Fitting a helical minibinder to a PucR family regulator

A methionine lies among the greasy side chains on one helical face of our target, a PucR family transcriptional regulator from Eubacteriales, possibly just one domain of it. An 88-residue minibinder covers that face, mainly with its first and third helices.

Target sequence: ILNKLIDFNKIKSYTGLKFINNDLNISKTSTSMFLHRNTLVYRLEKINEILGFDLKNFENAMIFYLSVKSYFLYKKI

Starting binder: DKKIVQLILRAEQEIIKVFKSSPNLTEAKVVIEREIDRVEKIKKKAKDKEDKEIIKEFLEILRAPLKLIQRRRRRRRRRRRRRRRRRR

Predicted structure:
Amino acid sequence: ILNKLIDFNKIKSYTGLKFINNDLNISKTSTSMFLHRNTLVYRLEKINEILGFDLKNFENAMIFYLSVKSYFLYKKI
Amino acid sequence: DKKIVQLILRAEQEIIKVFKSSPNLTEAKVVIEREIDRVEKIKKKAKDKEDKEIIKEFLEILRAPLKLIQRRRRRRRRRRRRRRRRRR
């Protein structure tokens, strides 16, 4: 998972974290980010392609959350 | 330095493992709490202030899934109540 995060930019990480913090809800997330729904869906699909799993699944979302936050902590070391 | 990286990797692996193997959020919560306890004990024994701060940040990262699990369980309870009342 950490190897896959090397391919992530800050936009993908931010989008994924906002989606998780908005209860995996596309409408709530797109409103919160001031994005059109289709733009958010496209970004989430790109994230899912890189990860090889679907962020709409809660268990997958938790794996993503932990991995992204740990990755940013590693960069501080 | 290397010990802290190994600590983080081990805790992540255990938590990722339970999320991959089980849809049971109670089991996931138990595993996360166990790993938090283990990491807190290591923080207490750490000598270096910088190491303690890194471990403190990691503990905050581990605690967030617990909160999200609790919020998820409240939403599942709401959906069950609506289903029991016959959906519109």
């Amino acid at each position: 998972i950490l190897n896959k995060l090397i391919d992530f930019n800050k936009i993908k990480s931010y989008t994924g974290l906002k989606f998780i913090n908005n209860d995996l809800n596309i409408s709530k997330t797109s409103t919160s980010m001031f994005l059109h729904r289709n733009t958010l869906v496209y970004r989430l699909e790109k994230i899912n392609e890189i990860l090889g799993f679907d962020l709409k699944n809660f268990e997958n979302a938790m794996i993503f959350y932990l991995s992204v936050k740990s990755y940013f902590l590693y960069k501080k070391i | 330095d290397k010990k802290i990286v190994q600590l983080i990797l081990r805790a992540e692996q255990e938590i990722i493992k339970v999320f991959k193997s089980s849809p049971n959020l109670t089991e996931a919560k138990v595993v996360i709490e166990r790993e938090i306890d283990r990491v807190e004990k290591i923080k207490k024994k750490a000598k270096d202030k910088e190491d303690k701060e890194i471990i403190k940040e990691f503990l905050e990262i581990l605690r967030a899934p617990l909160k999200l699990i609790q919020r998820r369980r409240r939403r599942r309870r709401r959906r069950r109540r609506r289903r029991r009342r016959r959906r519109r």

The structures and binding effects here are model predictions, and experiments might disagree. Each round alters the current lead, initially the starting binder, and is compared with it. Replaced residues always belong to the binder, and their partners to the target.

Round 1 tries I8V+I16M+L25I, where the old residues rest on the target's Y74, I63 and F58, respectively. The result is a poorer predicted binder. M16 keeps I63, but V8 only grazes L73 and I25 has no lasting partner, so thinner hydrophobic coverage may be responsible.

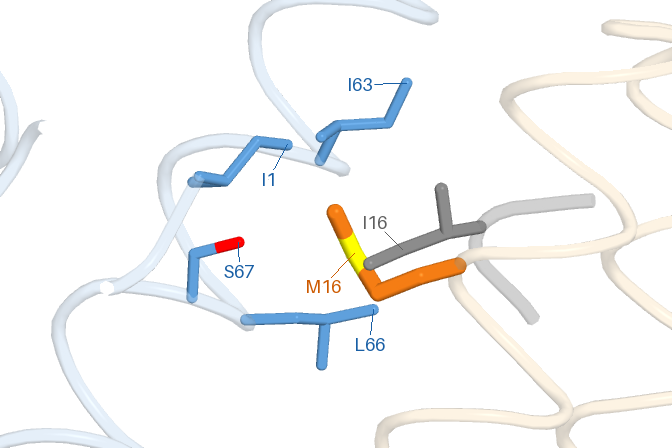
I16M near target I63, L66 and S67, with the old side chain gray, the new one orange and target residues blue. These views use one predicted model apiece and draw its polar contacts as dashes; a bond that most other predictions lack is treated as absent in the text.

Round 2 makes F19G, at a ring lying against the target's E59, I63 and that methionine, M62. The modelled interface deteriorates sharply. Glycine hardly reaches E59 and I63, probably leaving a hydrophobic patch uncovered, and it also tends to loosen helices.

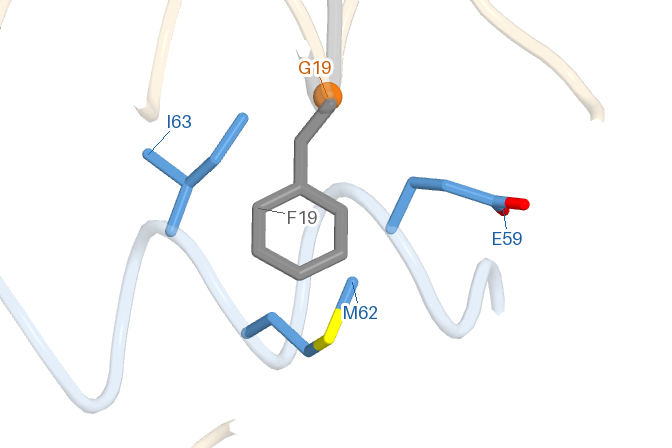
F19G beside target E59, M62 and I63.

Round 3 combines F19Y+R71A+R75F, changing the same ring and two arginines that form salt bridges with target D23. This is expected to reduce affinity greatly. Y19 retains only I63, while A71 and F75 find no stable partners. Either the added hydroxyl or the lost charge pairing could be costly.

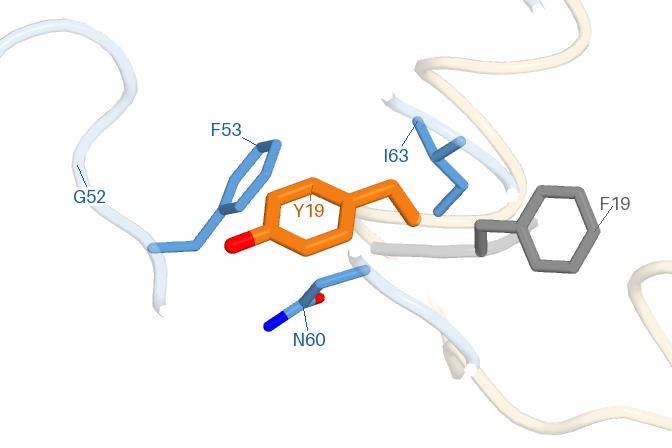
F19Y near target F53, N60 and I63, with the old binder overlaid on the new pose.

Round 4 tests F19Y+S22A+A64R. Besides the ring, this changes S22, which brushes target E59, and A64, which sits on Y65. The variant is far less likely to bind, by the model. Y19 touches M62 and I63, A22 loses contact, and R64 stays on Y65. Tyrosine's hydroxyl may suit this greasy patch badly, though it is never tested alone.

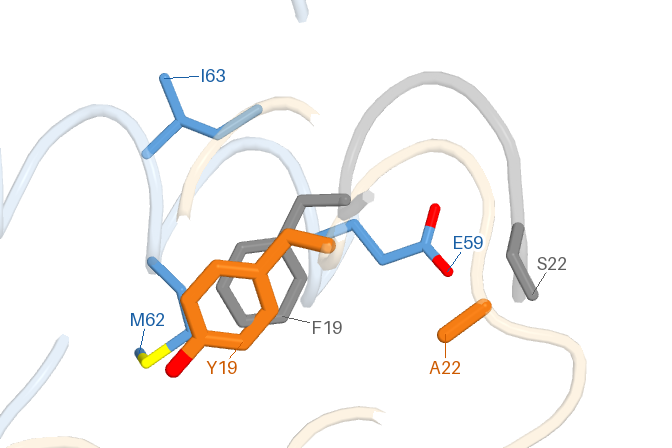
F19Y and S22A with target E59, M62 and I63.

Round 5 brings F19T+A64F, at the positions facing the target's M62 patch and Y65. The pair is computed to be unfavorable. F64 gains I20 and N21, but T19 misses M62, suggesting that extra packing elsewhere cannot offset a small, polar residue here.

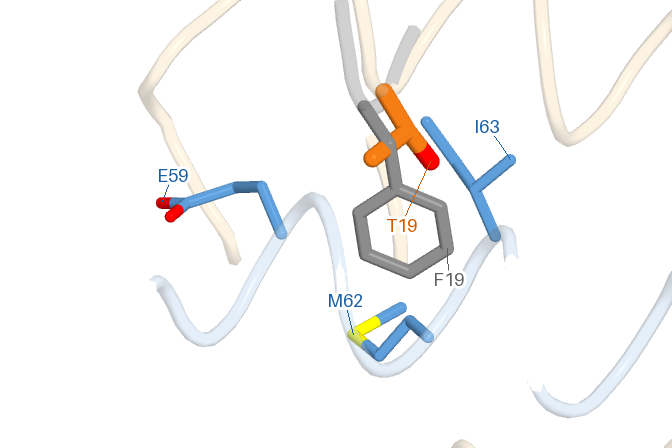
F19T against target E59, M62 and I63.

In round 6, I61L+R72L changes an isoleucine lying on target K69 and L73 and an arginine on target F58. The predicted binder is much poorer. L72 holds F58, but L61 loses L73, perhaps because leucine branches farther from the backbone and fills the space differently.

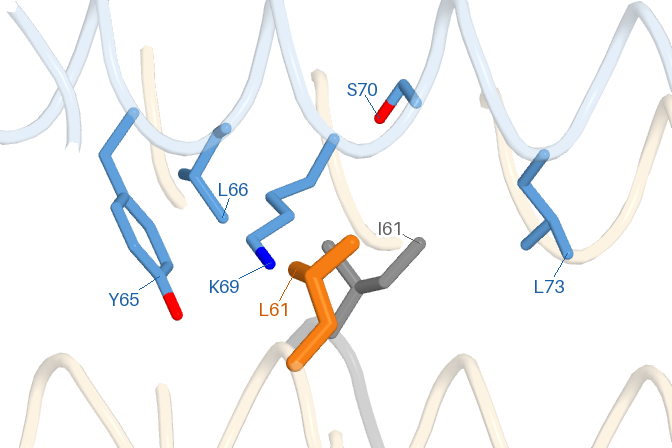
I61L among target L66, K69 and L73.

Round 7 introduces I69V+R72K+R88N. The first two positions contact target F58, while R88 ends the chain without a regular partner. The modelled interface improves, making this the current lead. V69 and K72 both keep F58, and binder L68 now joins them. Smaller neighbors may let the helix settle closer, but no single replacement can be credited.

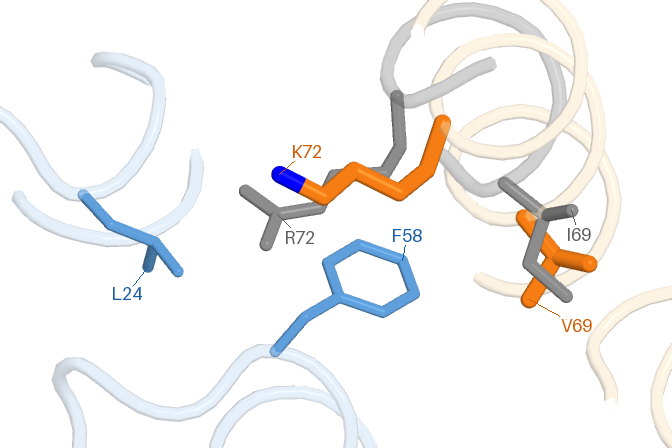
R72K and I69V near target L24 and F58.

Round 8 applies I61N+L62P+A64L to the third helix, where I61 meets target K69 and L73, L62 skims L66, and A64 meets Y65. The change is computed to be strongly unfavorable. No reliable binding pose emerges. Proline may disrupt the helix, and asparagine puts a polar group where a hydrophobic one sat.

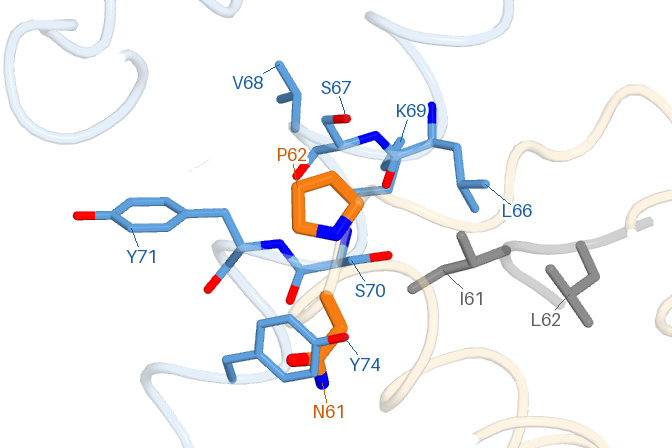
I61N and L62P near target L66, K69 and S70, with the variant overlaid on the earlier pose.

Round 9 tries L9V+F58M, whose original residues touch target Y74 and L73, respectively. Predicted affinity is essentially unchanged, so the current lead stays. Both contacts survive, suggesting that these spots accept other hydrophobic shapes.

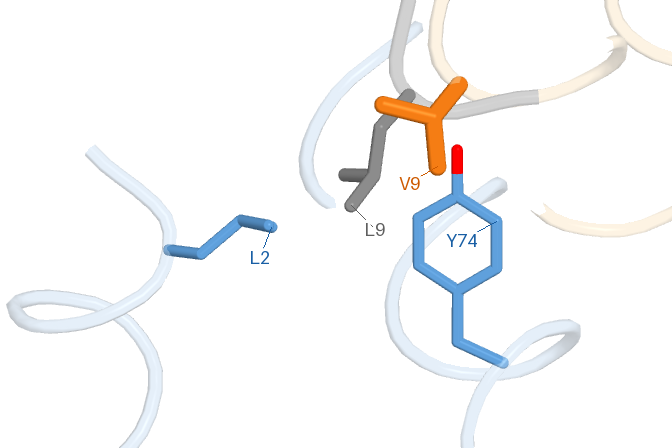
L9V beside target L2 and Y74.

Round 10 makes F19V alone, again at the ring on target E59, M62 and I63. A large drop in affinity is expected. Valine reaches E59 and M62 but loses I63. It is probably too short to span the patch, despite being hydrophobic.

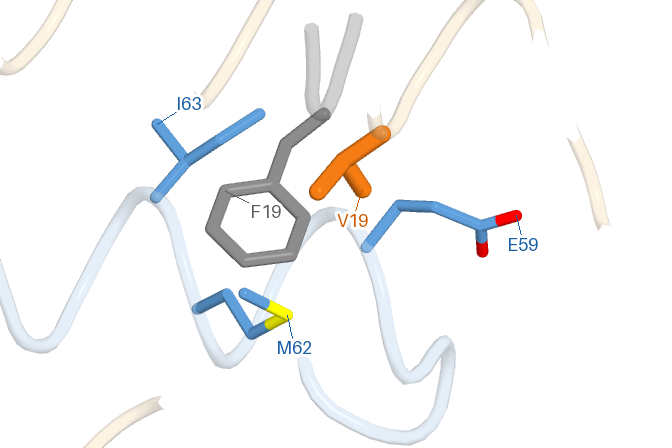
F19V facing target E59, M62 and I63.

Round 11 combines L9I+I54V+L68Y. L9 lies on target Y74, I54 on I77, and L68 on F58 and M62. The modelled interface holds level, and nothing is kept. Those contacts persist and Y68 adds I20 and Y65, so broader contact need not mean a better prediction.

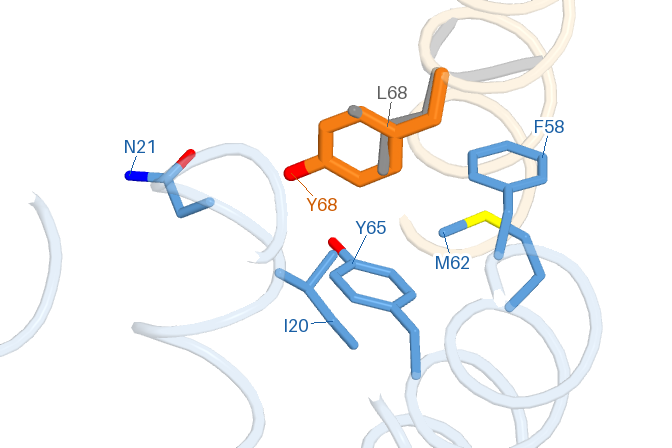
L68Y among target I20, F58, M62 and Y65.

Round 12 tests E12L+E57A+A64V. E12 touches target L66 and hydrogen-bonds to S70 and Y74, E57 touches L73 and pairs with K76, and A64 rests on Y65. The variant is about as likely to bind, by the model, and is set aside. L12 lies against L66 and S70, A57 scarcely meets L73, and V64 keeps Y65. The polar links appear dispensable, unless hydrophobic packing compensates.

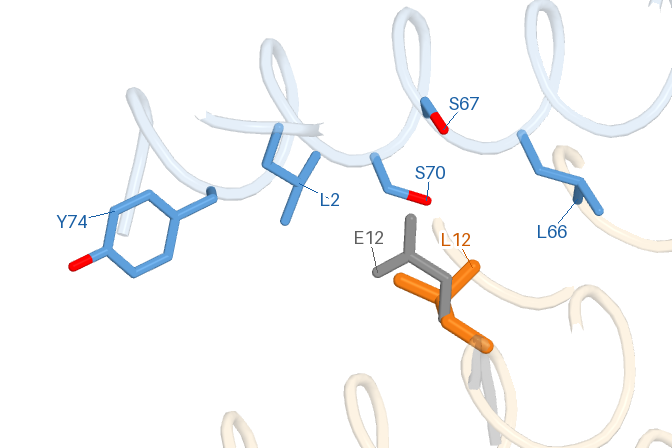
E12L near target L66, S70 and Y74.

Round 13 makes I8M, in the first helix against target Y74. This is expected to enhance affinity, and it becomes the current lead. M8 only brushes Y74 in this model, so the contacts do not explain the gain. Methionine's greater preference for helices might contribute.

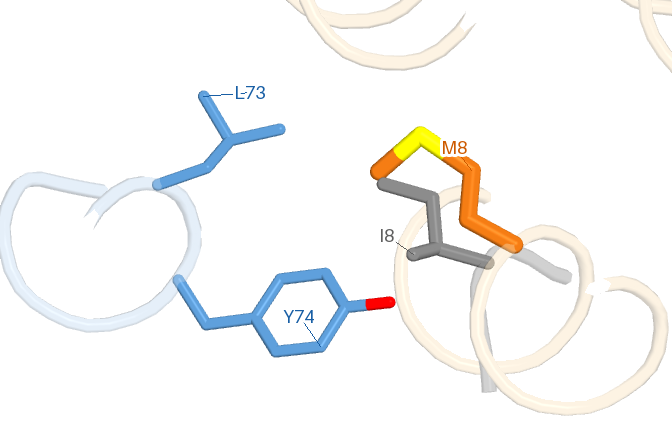
I8M beside target L73 and Y74.

Round 14 pairs F19L+R85P, changing the ring on target E59, M62 and I63 and a third-helix arginine with no consistent partner. The modelled interface deteriorates badly. L19 keeps M62 and I63, and P85 stays out of contact. The smaller side chain or a proline-disturbed helix could be responsible.

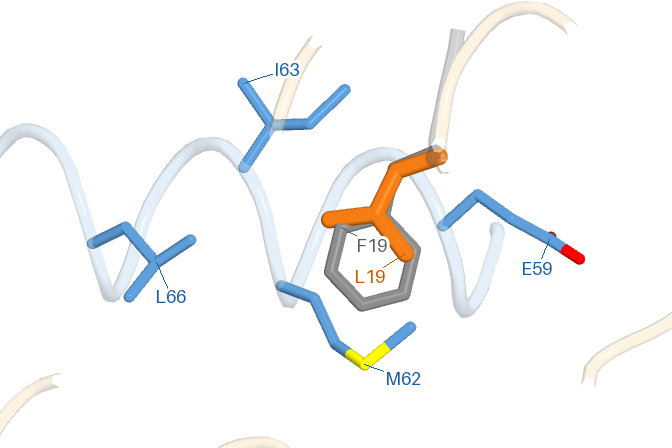
F19L with target E59, M62, I63 and L66.

Round 15 tries L68K+R76E+R79A. L68 covers target F58 and M62, R76 forms a salt bridge with E59, and R79 has no fixed partner. The effect is computed to be neutral, leaving the current lead in place. K68 preserves the packing, presumably through its carbon chain, and hydrogen-bonds to the backbone of target I20. That may offset the lost bridge, as neither E76 nor A79 holds a contact.

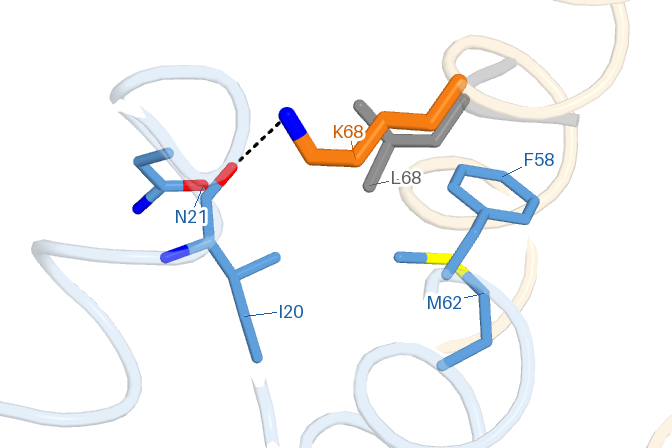
L68K near target I20, F58 and M62.

Round 16 combines F19L+P65V, changing the ring on the target's M62 patch and a third-helix proline touching Y65 and L66. This is a better predicted binder and becomes the current lead. L19 again covers M62 and I63, while V65 rests on target Y65. Set beside round 14, this suggests that leucine can serve and that the accompanying replacement matters. Removing a mid-helix proline plausibly steadies the binder, though P65V is never tested alone.

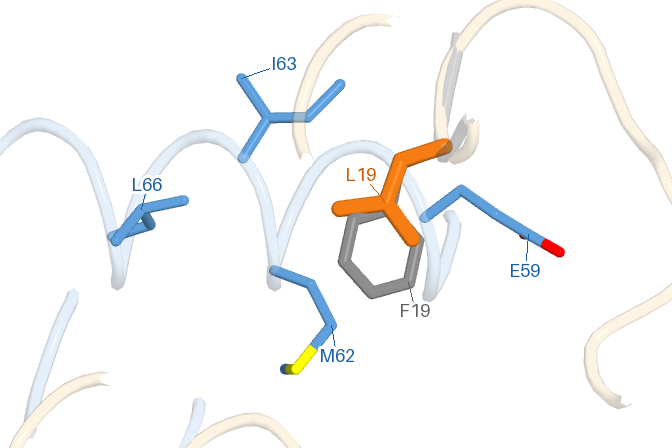
F19L facing target E59, M62, I63 and L66.

Round 17 makes F58R+I61V, where the binder's F58 touches target L73 and I61 touches L66 and K69. The pair is expected to reduce affinity. R58 keeps L73 and hydrogen-bonds to S70, but V61 loses L66. A charge on this greasy surface, the shorter side chain, or both may be the cause.

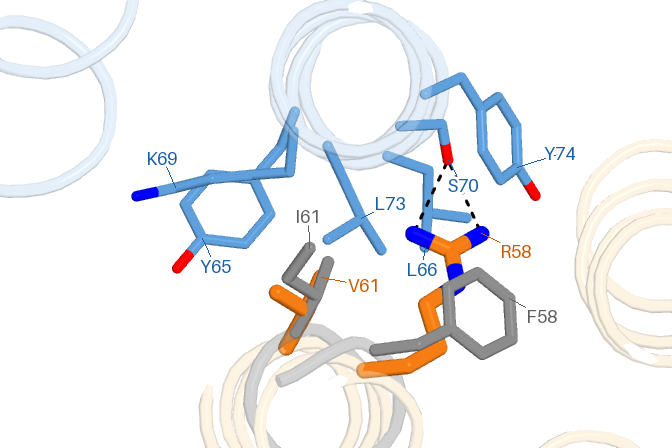
I61V and F58R near target L66, K69, S70 and L73.

Round 18 tries A64M, opposite target Y65. The modelled interface is neither better nor worse, and alanine stays. M64 still meets only Y65, so the extra length seems to add little.

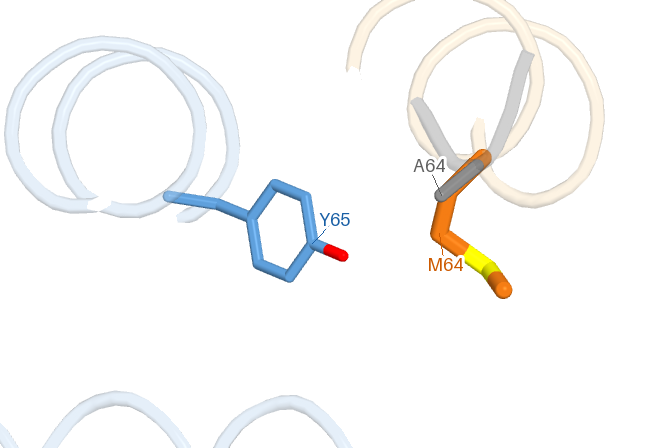
A64M beside target Y65.

The best design comes from round 16 and carries I8M+F19L+P65V+I69V+R72K+R88N. It is a far better predicted binder than the start, with a confidently modelled interface.

Final binder: DKKIVQLMLRAEQEIIKVLKSSPNLTEAKVVIEREIDRVEKIKKKAKDKEDKEIIKEFLEILRAVLKLVQRKRRRRRRRRRRRRRRRN

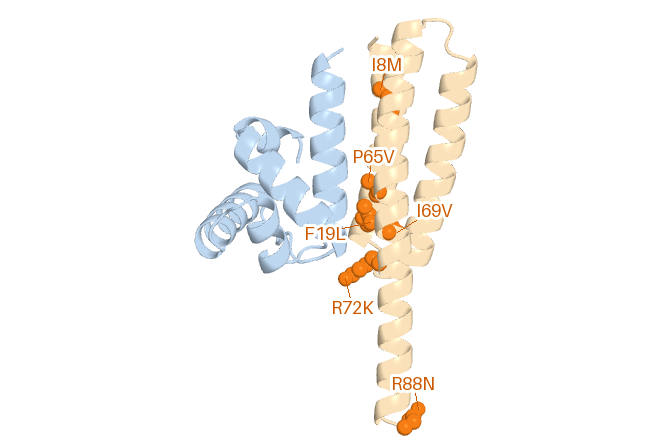
The final complex, with the target pale blue, the binder pale orange and side chains differing from the start as orange spheres.

For this target, the predictions favor continuous hydrophobic cover on intact helices. Binder position 19 wants a sizeable nonpolar side chain spanning target M62 and I63: phenylalanine, or leucine alongside V65. Glycine and valine fare badly there, as do the variants containing threonine or tyrosine. Position 61, over target L66 and K69, is best left as isoleucine, although its alternatives all come with other replacements.

The models also favor methionine at binder position 8 near target Y74, a hydrophobic residue at 58 against L73, and V69 with K72 around target F58. Positions 9, 12, 54, 57, 64 and 68 allow some variety, though added contacts there bring no predicted gain. The arginines facing target D23 are prudent to keep. Avoid new helical prolines, and avoid trading the central hydrophobic side chains for small or polar ones.